Client: The target is a DUF3892 domain-containing protein from Halorubrum: MPNPDYVITEVSYDNDHSRITHVKRAVYDDSENTFGSESVTSRQTVVNSIESGDEYYTVPPDGNGGYTWGDSVDVVNINGEKFIRTDGNRVRGDNLGELPEF

My starting nanobody is: QVQLQESGGGLVQAGGSLRLSCTYSGQTYGILAIGWFRQAPGKERETVATIFSLGGRTQYADAVKGRFTISRDNAKDTVYLEMNSLKPEDTAVYYCASSTFGSGLDDYDNWGQGTQVTVSS

Predicted complex (target, then binder):
Amino acid sequence: MPNPDYVITEVSYDNDHSRITHVKRAVYDDSENTFGSESVTSRQTVVNSIESGDEYYTVPPDGNGGYTWGDSVDVVNINGEKFIRTDGNRVRGDNLGELPEF
Amino acid sequence: QVQLQESGGGLVQAGGSLRLSCTYSGQTYGILAIGWFRQAPGKERETVATIFSLGGRTQYADAVKGRFTISRDNAKDTVYLEMNSLKPEDTAVYYCASSTFGSGLDDYDNWGQGTQVTVSS
């Protein structure tokens, strides 16, 4: 079972859909089995958080008013430029899958 | 694997109140939803109320809205169902269950043994 430090529920992309500007994330508290309040968080904060060892998962809607576990989020480095992706593809662009956009 | 145990069922007069408890133990990380369900004789099991791990959001079946409240006390590893203004049609075995997959009825893989609630007229 996933046991991340944070979950991402929503994403904001730029006009080209190649770069995330912000996400909505929440702290995952595995001891309480709860998520904290969602907060809008910049792309750079997410990159720094992952690189410091924090684990992130996406949690897309389940179609029943709740959520399901998505995928782990990684930082992909291509020629010194960093991207955040769940699919592991070495493509110059961010991609967090099928999350709602804000 | 999570273990669930219901308590608090019993016999109550119509218009009365009960509080059910669902104590959970074991491996609890990864749970996305905990719910209360009920099954009356000859009927299919139905969702009563759900509490989600994200934001503490709750949902209720239409038949119980305004009468029942689901809540969580993390310090006690317990989810409650406060049932007020009980009606004879609320008579059923009540179950708690948890899910790591989603919140549809078929997504719940860990179930308690159930507690009987009987509402007399």

How does it sit?

Consultant: Everything I describe, structures and outcomes alike, is computed, with no binding measurements behind it. Numbering runs sequentially along each chain, with no antibody scheme.

In CDR1, the binder's T28, G30 and I31 make backbone hydrogen bonds around the target's Y28, N33 and W69, while its L32 packs against the target's F35, T68 and W69. CDR2 lies against target F35 and the glycine-rich loop running from D62 to W69. CDR3 reaches that loop too, and framework residue R72 bonds to the backbone of target N33.

Each swap is in the binder, and each variant is compared with the parent, the best design so far.

Client: Does the G30S variant hold on to the target more tightly?

Consultant: Seemingly not; its predicted grip loosens. In CDR1, the backbone of G30 bonds to the target's Y28 and W69. Serine loses both bonds and only grazes target M1. The pose shifts, giving CDR2 new contacts but costing CDR1 others, which suggests there is little room for a side chain here.

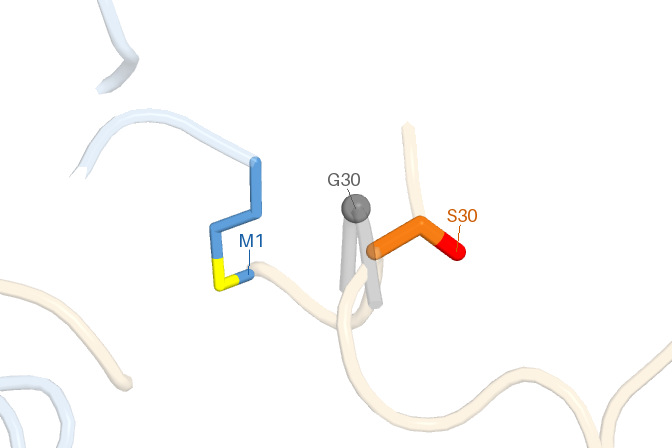
G30S near target M1, with the old binder laid onto the new pose; in close-ups, old side chains are gray, new ones orange and target residues blue. The close-ups each come from a single predicted structure, whose polar contacts are dashed; the text goes by what most predictions agree on, which may be fewer bonds.

Client: Should I prioritize S103R when choosing which binders to make?

Consultant: No, deprioritize it; predicted binding falls sharply. S103, in CDR3, hydrogen-bonds to target D62 through both backbone and side chain. Arginine might seem a natural partner for aspartate, but no reliable complex emerges. It may be too long to reproduce serine's close fit.

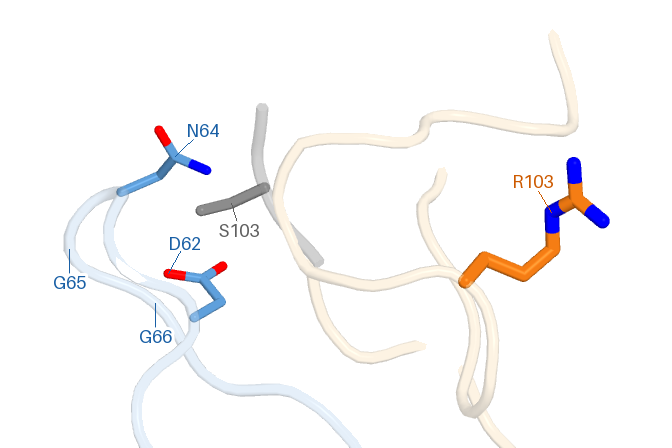
S103R laid onto the parent's pose, beside target D62 and N64 to G66.

Client: Is binding to the target diminished in the L54H variant?

Consultant: Yes, greatly diminished in the prediction. L54 in CDR2 rests against the target's T9, F35 and Y67. With histidine, the binder has no convincing placement. That largely nonpolar patch probably suits leucine better than a polar ring.

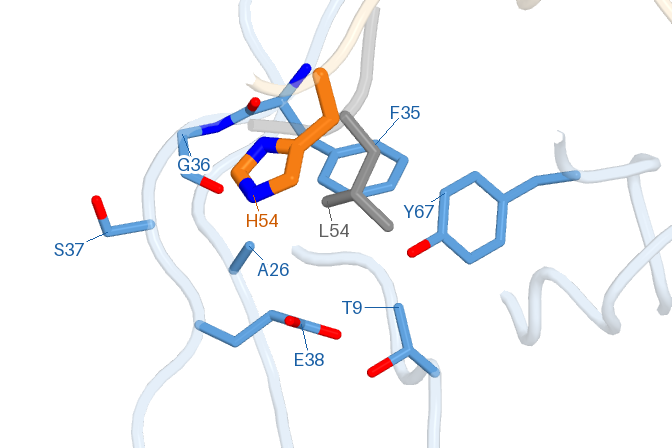
L54H with target residues including T9, F35 and Y67.

Client: Say what Q59M with G104V does to the interaction with the target.

Consultant: The pair loosens the modelled interaction drastically, leaving the pose uncertain. The binder's Q59 in CDR2 lightly touches target N64 and G65, and G104 in CDR3 brushes N64. Both swaps bring hydrophobic groups to a polar turn, a possible mismatch, but I can't separate their effects.

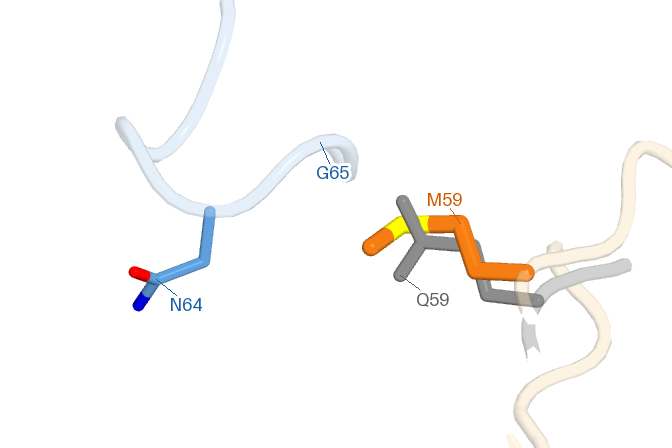
Q59M beside target N64 and G65.

Client: Does the G102D variant grip the target more tightly?

Consultant: Seemingly not; its computed grip is far looser, with no dependable pose. G102 in CDR3 just skims the target's D62 and Y67. Aspartate adds bulk where there was none, plus a negative charge near D62, and either could be the trouble.

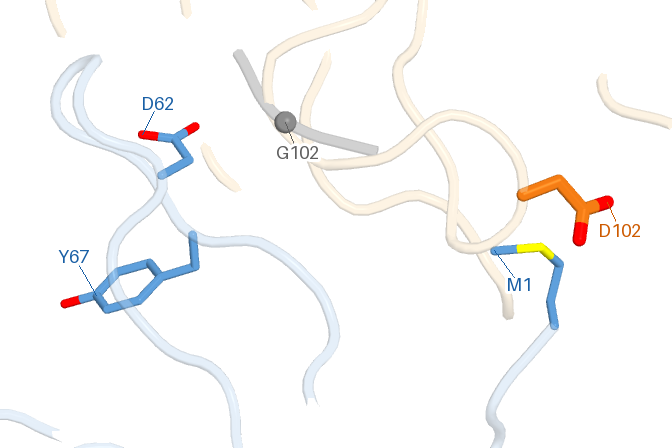
G102D laid onto the parent's pose, near target M1, D62 and Y67.

Client: Should F52D be a priority?

Consultant: No; expected binding drops steeply. The ring of F52, in CDR2, lies on target G65 and G66, where the lack of side chains exposes the backbone. The aspartate variant finds no trustworthy fit, plausibly because a small, charged group cannot cover that surface.

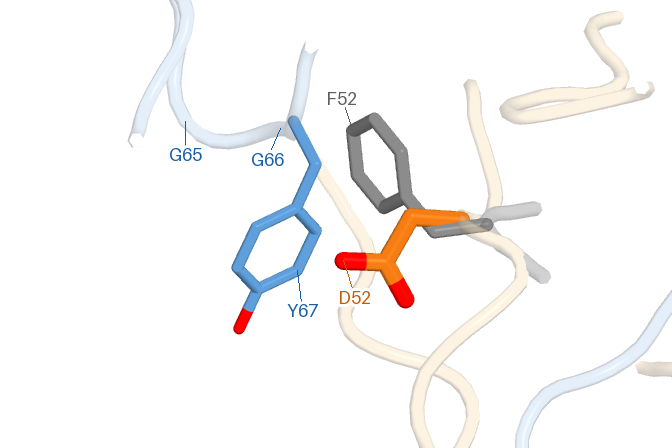
F52D beside target G65, G66 and Y67.

Client: Is binding diminished in the S103G variant?

Consultant: Yes, severely, according to the prediction, and the complex becomes uncertain. Glycine removes the hydroxyl that bonds to target D62 and makes CDR3 more flexible. Since arginine also fares badly, the position seems to need serine's particular reach as well as its small size.

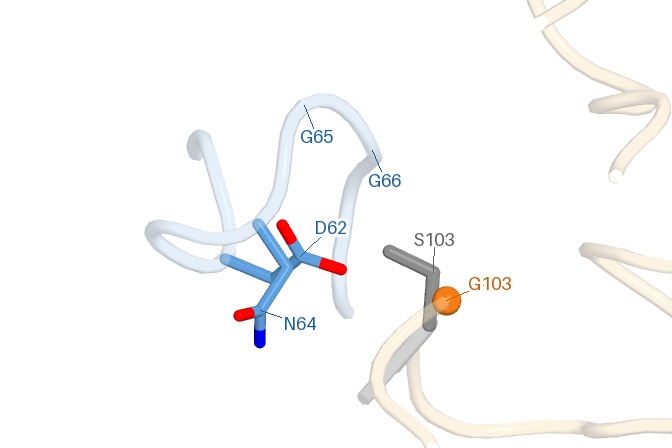
S103G laid onto the parent's pose, beside target D62 and N64 to G66.

Client: What does F101Q do to the interaction?

Consultant: It tightens the predicted interaction, and this variant becomes the parent. F101, in CDR3, makes a backbone hydrogen bond to target T68, whereas glutamine only grazes Y67 and T68. The contacts don't explain the gain. Perhaps a polar side chain is more comfortable here than a ring with nothing to pack against.

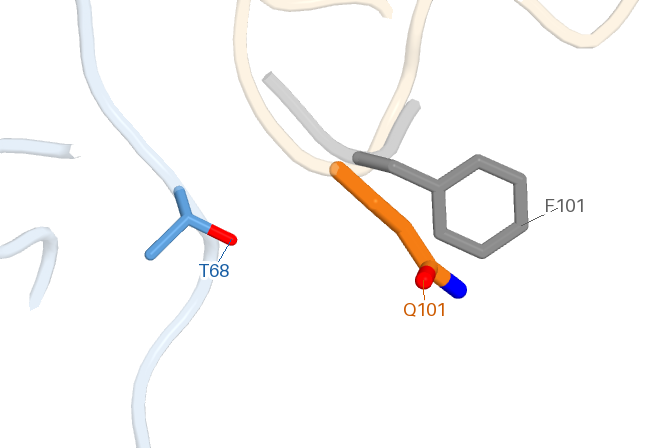
F101Q beside target T68.

Client: Does the variant with T28I and G104R hold on more tightly?

Consultant: Seemingly yes; its modelled grip improves, so both swaps join F101Q in the parent. In CDR1, isoleucine keeps threonine's backbone bond to target N33 and adds packing against target E32 and N33. In CDR3, where glycine merely brushed target N64, arginine packs against it and bonds to the backbone of D62 and G63. The binder's S103 also gains a bond to N64. Arginine's hydrogen-bond donors suit exposed carbonyls, but neither swap can take the credit alone.

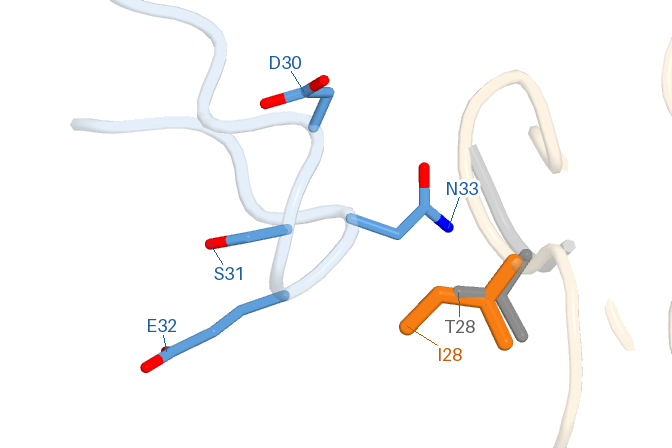
T28I beside target D30, S31, E32 and N33.

Client: Should I prioritize I31L with F52N?

Consultant: No, deprioritize it; computed binding falls a long way, and no clear pose remains. I31 in CDR1 bonds through its backbone to target N33, and leucine's different branching might disturb that. F52N removes the ring covering target G65 and G66. That echoes F52D, though either swap could be responsible here.

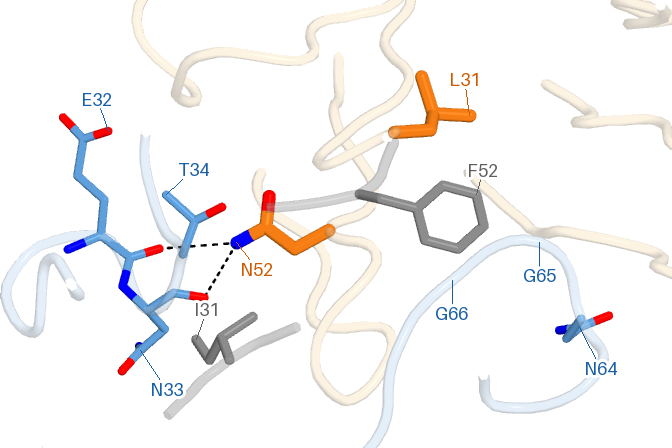
F52N and I31L with target E32 to T34 and N64 to G66.

Client: Is binding diminished in the G30A variant?

Consultant: Yes, it is predicted to be much weaker. In this parent, the backbone of G30 bonds to the target's Y28, N33 and W69. Adding just a methyl group leaves no credible complex. As with serine, I infer a lack of space, or a backbone shape that only glycine adopts easily.

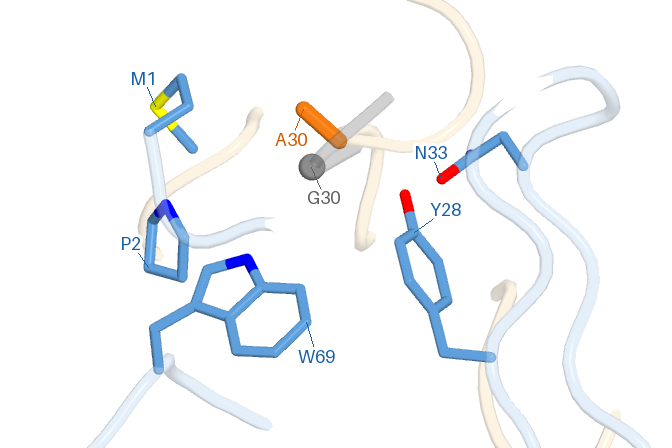
G30A laid onto the parent's pose, among target M1, P2, Y28, N33 and W69.

Client: Say what G102I does to the interaction.

Consultant: It loosens the modelled interaction greatly. G102 lightly touches the target's D62, Y67 and T68, and with isoleucine the binder cannot be placed reliably. Charged and hydrophobic replacements both fare poorly, so crowding or lost backbone freedom is a likelier shared cause than charge.

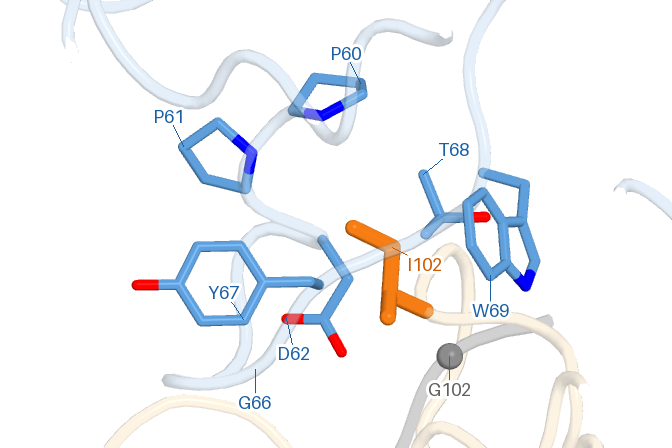
G102I laid onto the parent's pose, near target P60 to D62 and G66 to W69.

Client: Does the G30Q variant hold the target more tightly?

Consultant: Seemingly not; the predicted grip is far weaker and the pose unresolved. Glutamine offers hydrogen-bonding groups of its own, but they apparently cannot replace the close approach of glycine's backbone to target Y28, N33 and W69.

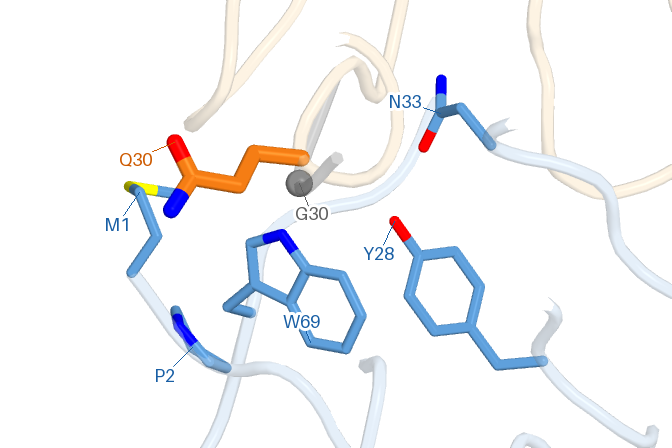
G30Q laid onto the parent's pose, among target M1, P2, Y28, N33 and W69.

Client: Should I put S103H high on my list?

Consultant: No; expected binding falls heavily. Serine bonds to target D62 and N64. Histidine still bonds to D62, reaches the backbone of N64 and packs on N64 and G65, but serine's backbone bond to D62 is gone. Elsewhere, the binder's F52 leaves target G65, Q101 loses a backbone bond to T68 that it has in this parent, and R104 loses its bond to D62. The larger ring seems to unsettle its neighbours.

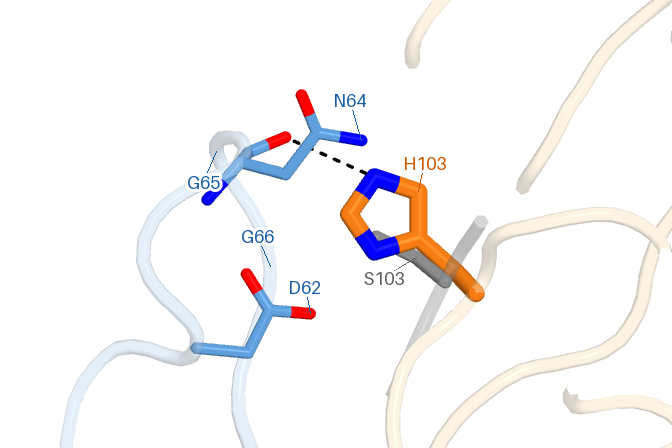
S103H beside target D62 and N64 to G66.

Client: Is binding diminished in the S53P variant?

Consultant: No; predicted binding is enhanced, and S53P is carried into the parent. In CDR2, proline packs against target F35, as serine does just before the swap. The binder's L32 and L54 gain contact with target V59, and its N74 with target T34, while its I28 and Q101 lose backbone bonds to N33 and T68. Proline may stiffen CDR2 in a shape that seats the hydrophobic residues better.

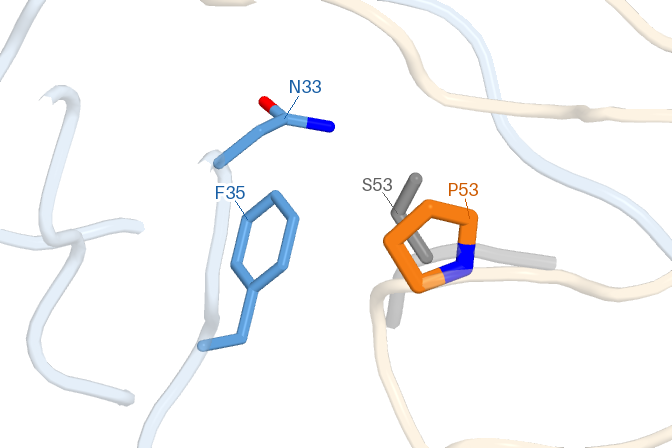
S53P beside target N33 and F35.

Client: What does L32F with Q101F do to the interaction?

Consultant: Together they loosen the computed interaction markedly, leaving no reliable pose. The binder's L32 now nestles among target F35, V59, Y67, T68 and W69, where phenylalanine may be too bulky. Q101F restores the original ring and removes a side-chain bond that glutamine now makes to T68. Either or both could matter.

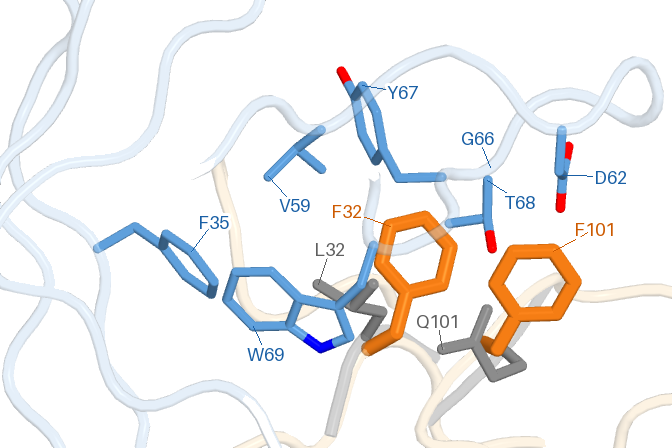
L32F and Q101F laid onto the parent's pose, with target residues including F35, V59, T68 and W69.

Client: Does the L32R variant hold on more tightly?

Consultant: Seemingly not; its modelled grip loosens so much that the placement is uncertain. Arginine brings a long, charged side chain to the mostly hydrophobic pocket formed by target F35, V59, Y67 and W69. Leucine probably matches it in both size and chemistry.

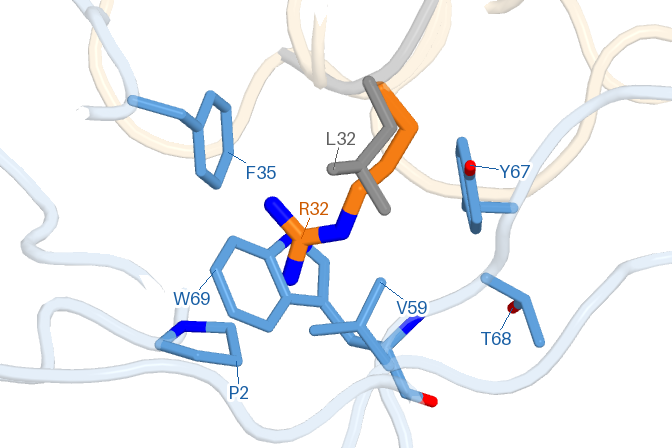
L32R laid onto the parent's pose, among target P2, F35, V59 and Y67 to W69.

Client: Should I prioritize G30F with Q101L?

Consultant: No, deprioritize it; predicted binding plunges, with no convincing complex. Phenylalanine puts a large ring where glycine's backbone meets target Y28, N33 and W69, and leucine cannot make glutamine's side-chain bond to T68. The earlier G30 variants make G30F a suspect, but the cost of Q101L is unknown.

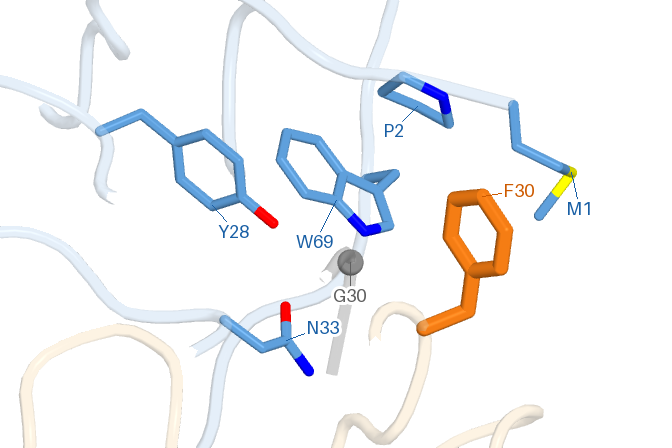
G30F among target M1, P2, Y28, N33 and W69.

Client: Which design comes out best overall?

Consultant: The one carrying T28I, S53P, F101Q and G104R. It is predicted to bind far better than the starting design, with a confidently modelled interface. Its sequence is: QVQLQESGGGLVQAGGSLRLSCTYSGQIYGILAIGWFRQAPGKERETVATIFPLGGRTQYADAVKGRFTISRDNAKDTVYLEMNSLKPEDTAVYYCASSTQGSRLDDYDNWGQGTQVTVSS

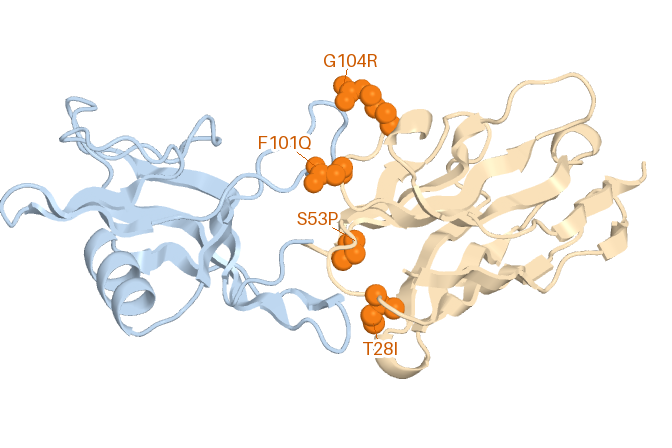
The final complex, with the target pale blue, the binder pale orange and side chains that differ from the start as orange spheres.

Client: So what does this target want from a binder?

Consultant: The predictions favor a hydrophobic centre with close hydrogen bonding on either side. In the centre, the binder's L32 and L54 pack against the target's F35, V59 and Y67, with P53 also on F35. On one side, binder G30 brings its backbone up to target Y28, N33 and W69. On the other, the target's D62 loop is best met by an aromatic ring at binder position 52, glutamine at 101, glycine at 102 and serine's small hydroxyl at 103. Isoleucine at 28 and arginine at 104 are favored as a pair.

The predictions argue against adding side chains at 30 or 102, putting charged or polar groups at 32, 52 or 54, and making 103 either larger or smaller. Even a glycine that hardly touches the target may be worth keeping for the room it leaves.